Designing a minibinder against a rhodanese-like protein

The surface covered by the binder is made of strands near both ends of the target chain, the loop residues that follow them, and one face of a helix. The target is a rhodanese-like domain-containing protein from the Asgard group, possibly just one domain of it. All structures and binding effects described here were predicted by computation, and none was measured.

Target sequence: MSWLIEIISREDLWSKIEKGDKFKLLDVRDTPDYKREHIVGALHVLIAKMDKKNLKKLLSEDDLIITYSKDVDCPASGIAAVKLQNLGYKNVLRYRGGWQEWKNSNLPTE

Starting minibinder, 86 residues: ESKEELRRRILEKANRVVERVLNDPELRERIRREALENGGVVVIEFEMEDKEGNIVEVLPYIFYDKKTGEFGFFQTYSVKKRRKNQ

Modelled complex:
């Protein structure tokens, strides 16, 4: 059975942040990129380190989880989302526009 | 159309697209080669409509797992709502 991941737009992601919606935002880029600058509130998770043991420290199975990566052409956010679904996390969205779109839109970072 | 009905139609169409691609030996070998050169994932884009006429962009991703020698895939999608002022 194929996994199906819904894409959330930049606008909808910003709306969730602005409204204070409860969700987990996962940056799956390389460590130097995350440390340099990332979307406000994002947690860092390397795809290679995604297993149930590590993720239980950060996530509950009922969390809304949104993944992002470098840019619109980078598949890593989709790969991460599928891996999360395979580990039992049922509420996963993908922000495909990623870091580059967010940064170019001058939206909040840290 | 309910969100569950749309998702089912997306999966049905996306699975047929992926099956057609992976059953073509030339395309399958090209995807295998590209996946190995570009980090393991190839994207195939197509569009469909929901029952309200909105454009649904569907992005089947195909990857090759060199550890098992098998192809895998997953589907992502977004809905672009039509704007009345555009």
């Amino acid at each position: 059975m194929s996994w199906l991941i819904e894409i959330i737009s930049r606008e909808d992601l910003w709306s969730k942040i602005e409204k204070g919606d409860k969700f987990k935002l996962l940056d799956v880029r390389d460590t130097p990129d995350y440390k340099r600058e990332h979307i406000v509130g994002a947690l860092h998770v390397l795809i290679a380190k995604m297993d149930k043991k590590n993720l239980k420290k950060l996530l509950s199975e009922d969390d809304l989880i949104i993944t992002y990566s470098k840019d619109v052409d980078c598949p890593a956010s989709g790969i991460a989302a599928v891996k999360l679904q395979n580990l039992g996390y049922k509420n996963v969205l993908r922000y495909r526009g990623g870091w580059q779109e967010w940064k170019n839109s001058n939206l909040p970072t840290e | 159309e309910s969100k569950e009905e749309l998702r089912r139609r997306i999966l049905e169409k996306a699975n047929r697209v992926v099956e057609r691609v992976l059953n073509d030996p030339e395309l399958r070998e090209r995807i295998r080669r590209e996946a190995l050169e570009n980090g393991g994932v190839v994207v195939i884009e197509f569009e469909m409509e929901d029952k309200e006429g909105n454009i649904v962009e569907v992005l089947p991703y195909i990857f090759y797992d060199k550890k098992t020698g098998e192809f895998g895939f997953f589907q992502t999608y977004s809905v672009k709502k039509r704007r009345k002022n555009q």

Each step changed the best design so far and was compared with it. Changes were carried forward only when the variant ranked higher.

Step 1, p.Tyr77Arg, ranked lower. It replaced an aromatic ring on the binder's fourth strand with a flexible, positively charged side chain. Neither version could be placed reliably on the target, so no contacts explained the drop.

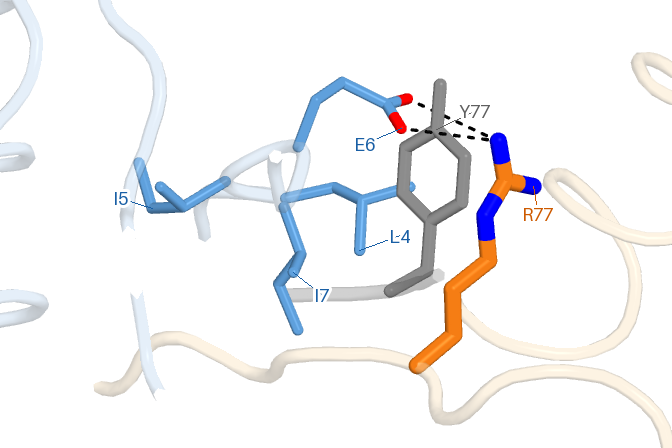
The change p.Tyr77Arg, with the old side chain in gray, the new one in orange, and target Leu4, Ile5, Glu6 and Ile7 in blue. These views use one predicted model apiece and draw its polar contacts as dashes; a bond that most other predictions lack is treated as absent in the text.

Step 2, p.Tyr77Asn, also ranked lower. The binder's placement stayed uncertain with this small polar side chain, although the two results together hinted that the ring was useful.

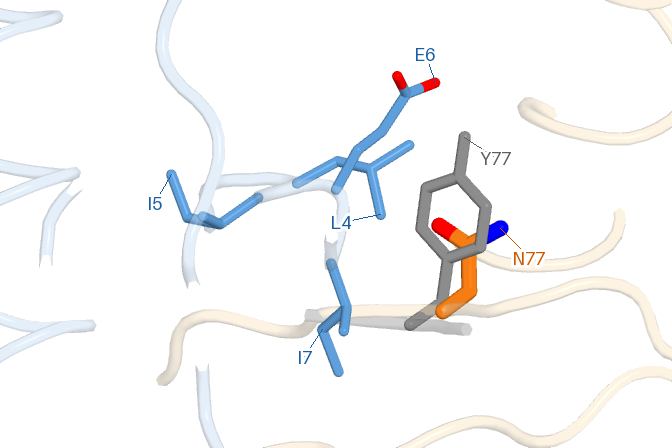
The change p.Tyr77Asn beside target Leu4, Ile5, Glu6 and Ile7.

Step 3, p.Phe74Ile, ranked about the same and was not kept. The branched side chain, also on the fourth strand, lay against Ile79 and Val82 of the target helix, a plausible hydrophobic match that brought no clear gain.

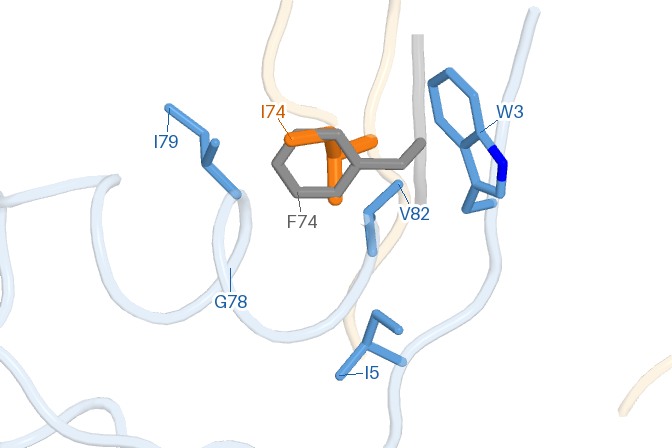
The change p.Phe74Ile with target Trp3, Ile5, Gly78, Ile79 and Val82.

In step 4, p.Lys3Glu ranked lower. It reversed a charge on the binder's first helix, but neither version had a dependable docking position to reveal why that mattered.

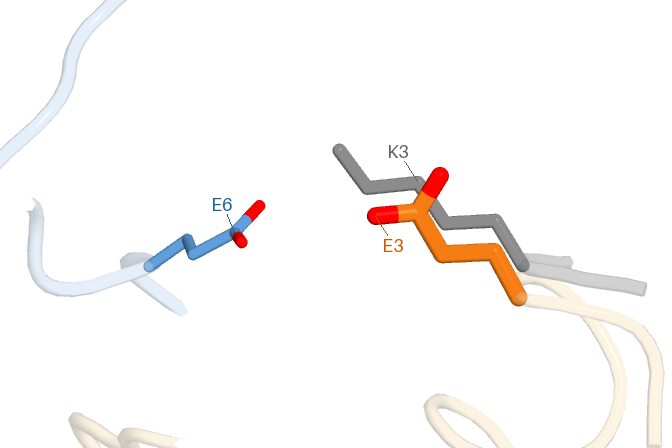
The change p.Lys3Glu with target Glu6.

Step 5, p.Gln75Phe, was predicted to bind far more tightly and became the best design so far. The binder now settled into a defined position, with the backbone of residue 75 hydrogen-bonded to that of target Trp3 and Ile5, pairing strand with strand. Since those bonds do not involve the side chain, phenylalanine probably helped indirectly, perhaps by stabilizing the fourth strand in a shape suited to pairing.

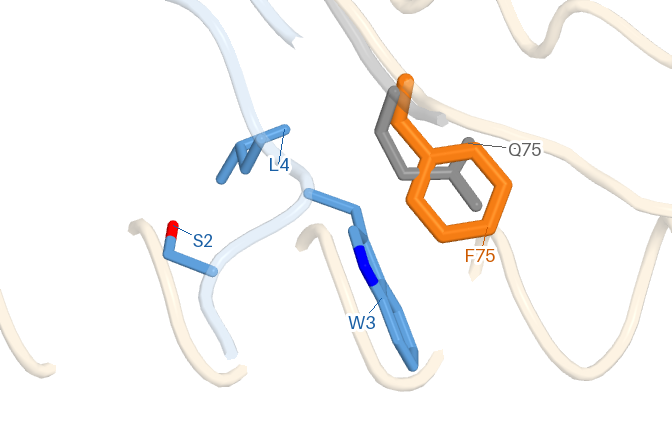
The change p.Gln75Phe alongside target Ser2, Trp3 and Leu4.

Step 6, p.Val41Leu + p.Leu59Glu + p.Tyr77Phe, ranked far lower. On the binder's first strand, Leu41 kept the contact with target Pro75 and added Ile79. On the third, Leu59 had only grazed target Ile7 and Arg96, whereas Glu59 formed salt bridges with Arg94 and Arg96. Phe77 retained the tyrosine's contacts. Elsewhere, binder Leu11 reached target Ser2, and binder Thr76 stopped packing against target Arg94. The glutamate may have drawn that arginine away, but no single change could be blamed.

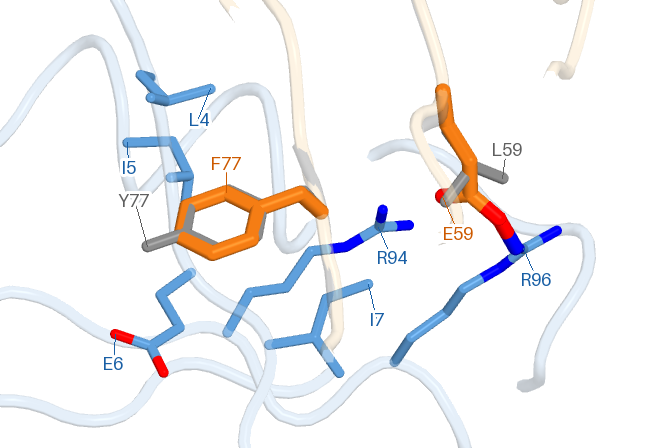
The changes p.Tyr77Phe and p.Leu59Glu with target Leu4 to Ile7, Arg94 and Arg96.

Step 7, p.Tyr61Leu, was predicted to bind more weakly. This third-strand tyrosine had rested on target Pro75 and hydrogen-bonded to target Arg94. Leucine, shorter and without a hydroxyl, lost the bond and hardly reached the proline, which likely explained the decline.

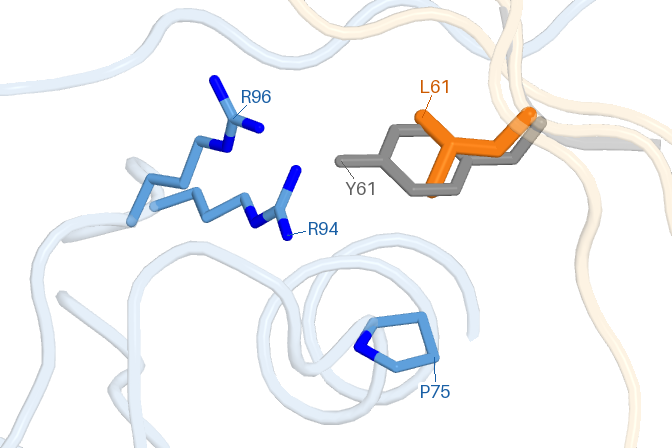
The change p.Tyr61Leu with target Pro75, Arg94 and Arg96.

In step 8, p.Tyr77Trp ranked lower. Tyrosine had packed against target Leu4, Ile5 and Glu6 while its backbone bonded to Ile5 and Ile7. Tryptophan kept those bonds but lost the Ile5 packing, and binder Arg7 lost its hydrogen bond to the backbone of target Leu4. The larger ring apparently fitted less well.

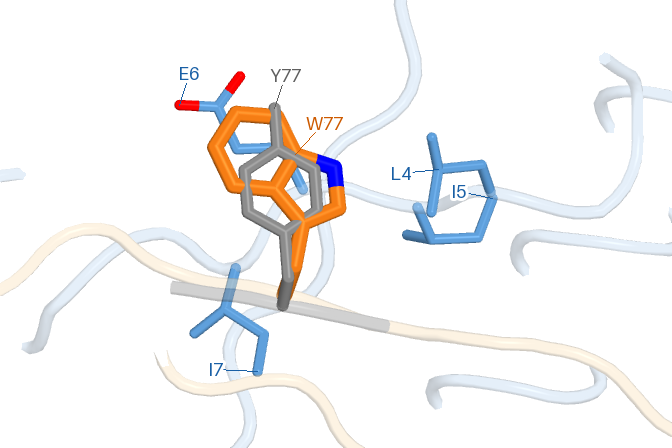
The change p.Tyr77Trp beside target Leu4, Ile5, Glu6 and Ile7.

Step 9, p.Arg7Lys + p.Glu12Asn + p.Ser78Glu, ranked higher, and all three changes were kept. In the first helix, Lys7 still leaned on target Leu4 but lacked arginine's hydrogen bond, while position 12 had no lasting target contact in either form. On the fourth strand, Glu78 lay against target Ile7 as serine had. These contacts did not account for the gain.

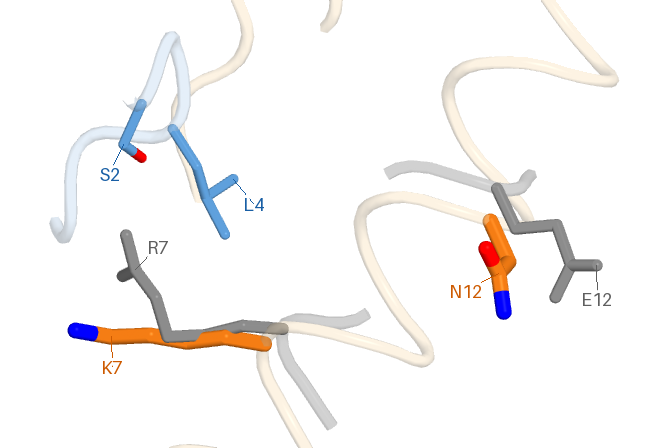
The changes p.Arg7Lys and p.Glu12Asn with target Ser2 and Leu4.

Step 10, p.Lys7Arg + p.Phe75Gln + p.Glu78Ser, was predicted to bind much more weakly. With three starting residues restored, the defined strand pairing gave way to an uncertain placement. Step 5 made glutamine at position 75 the leading suspect, though it was not isolated here.

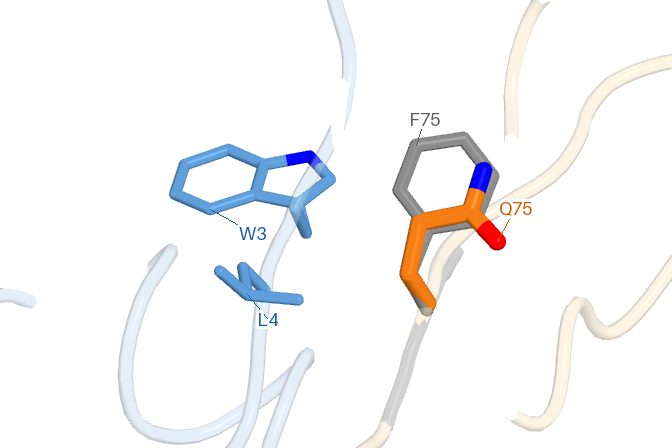
The change p.Phe75Gln with target Trp3 and Leu4.

Step 11, p.Lys3Tyr + p.Ile10Met + p.Tyr77Leu, ranked far lower. Binder Lys3 had formed a salt bridge with target Glu6, binder Ile10 had touched target Leu4, and the Tyr77 ring had lain along the same target strand. Altering all three left no reliable arrangement of the complex, and their effects could not be separated.

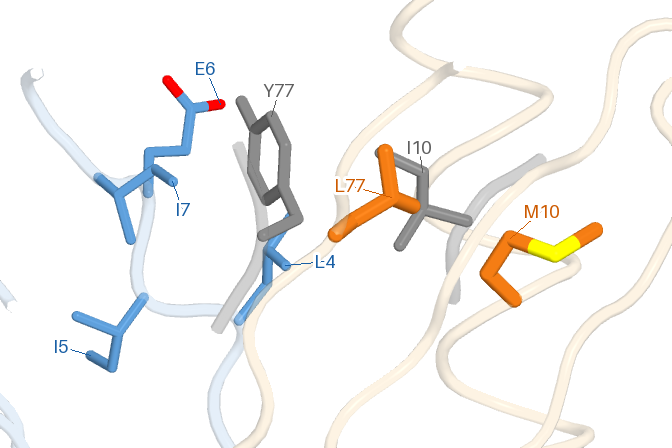
The changes p.Tyr77Leu and p.Ile10Met with target Leu4, Ile5, Glu6 and Ile7.

Weaker binding was predicted for step 12, p.Lys3Ile + p.Leu11Val + p.Phe73Val. Binder Ile3 could not keep the salt bridge to target Glu6. Val11 in the first helix touched target Met1 as well as Leu4, and position 73 on the fourth strand still only brushed target Trp3. Binder Val41 gained target Ile79, while binder Ile10 lost target Leu4. The missing positive charge was a plausible cause, consistent with step 4, but the other changes may have contributed.

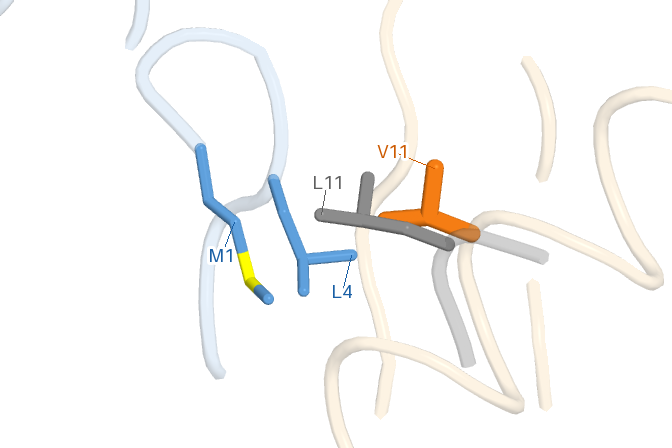
The change p.Leu11Val with target Met1 and Leu4.

Step 13, p.Lys7Arg, left the ranking essentially unchanged, so lysine stayed. Both residues packed against target Leu4, and arginine's regained hydrogen bond to its backbone added no evident benefit. This suggested that the gain in step 9 came from Asn12, Glu78 or both.

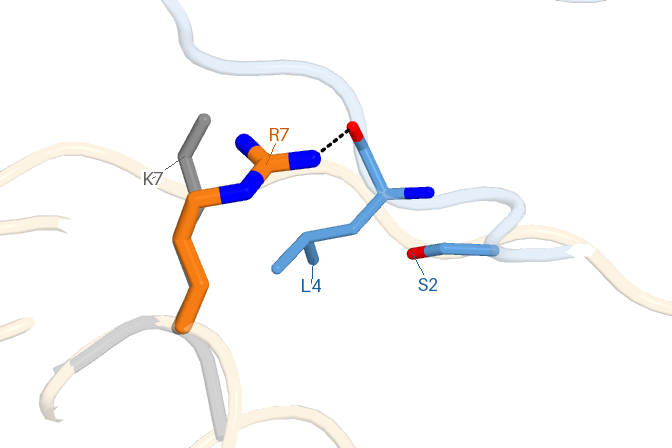
The change p.Lys7Arg with target Ser2 and Leu4.

Step 14, p.Thr76Glu, was predicted to bind far more weakly. This fourth-strand threonine had nestled among target Ile5, Ile7 and Arg94 and hydrogen-bonded to the arginine. With glutamate, the binder could no longer be placed reliably. The site probably suited a compact, strand-favoring residue better than a long charged one, despite the nearby positive charge.

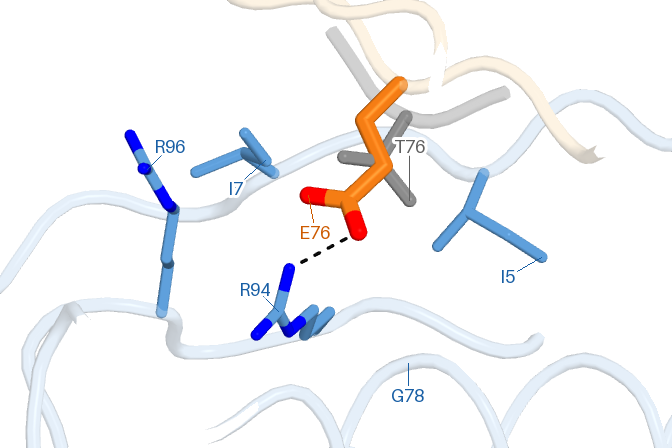
The change p.Thr76Glu with target Ile5, Ile7, Gly78, Arg94 and Arg96.

In step 15, p.Glu57Trp ranked far lower. The third-strand glutamate had only skimmed target Arg96, and tryptophan found no consistent partner. Lost electrostatic attraction was possible, but so faint a contact did not explain so large a drop.

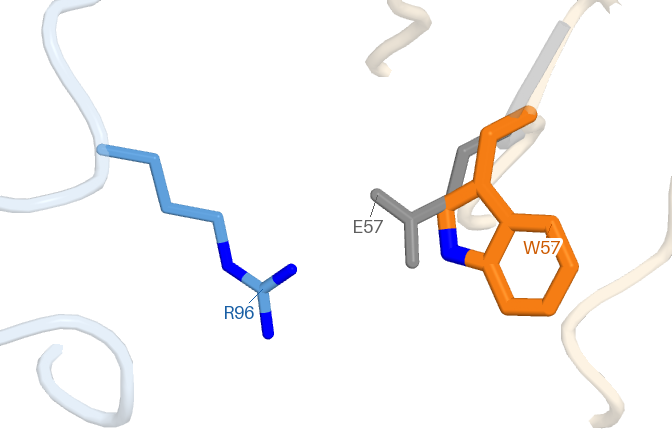
The change p.Glu57Trp with target Arg96.

Step 16, p.Phe75Ile, was predicted to bind more tightly and was kept. Isoleucine preserved the backbone bonds to target Trp3 and Ile5 and added packing against target Leu4, although binder Ile10 lost its own contact with that leucine. The new packing and isoleucine's preference for strands may both have helped.

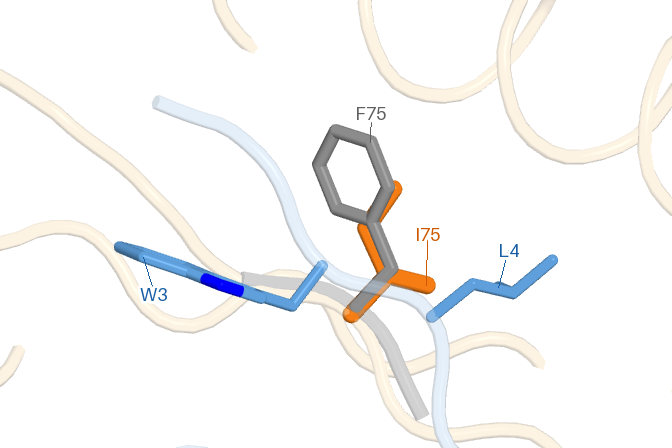
The change p.Phe75Ile with target Trp3 and Leu4.

The best design overall carried p.Arg7Lys + p.Glu12Asn + p.Gln75Ile + p.Ser78Glu. It ranked far higher than the start, and its interface was predicted with confidence.

Final sequence: ESKEELKRRILNKANRVVERVLNDPELRERIRREALENGGVVVIEFEMEDKEGNIVEVLPYIFYDKKTGEFGFFITYEVKKRRKNQ

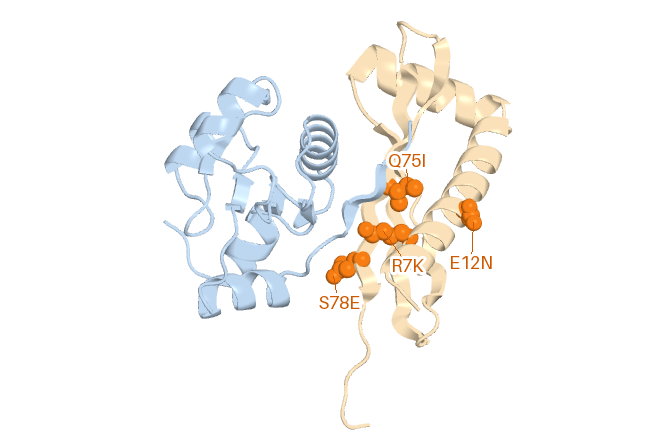
The whole final complex, with the target in pale blue, the binder in pale orange, and side chains that differ from the start as orange spheres.

The predictions favored a binder whose fourth strand paired with the backbone of target Trp3, Ile5 and Ile7 through positions 75 and 77. Position 75 did best with a hydrophobic side chain, isoleucine ahead of phenylalanine and both far ahead of glutamine. Compact threonine was preferred at 76 and tyrosine at 77. Binder Phe74 covered target Trp3 and the helix face, though isoleucine had ranked similarly in the starting design. Around this strand, the predictions favored binder Tyr61, offering a ring to target Pro75 and a hydrogen bond to Arg94, and a positive residue at position 3 opposite target Glu6. Either lysine or arginine served at position 7, and Asn12 and Glu78 were best retained together.

The predictions argued against glutamine at 75, glutamate at 3 or 76, leucine at 61, tryptophan at 57, and arginine, asparagine or tryptophan at 77. An added salt bridge or hydrogen bond did not by itself guarantee a higher rank.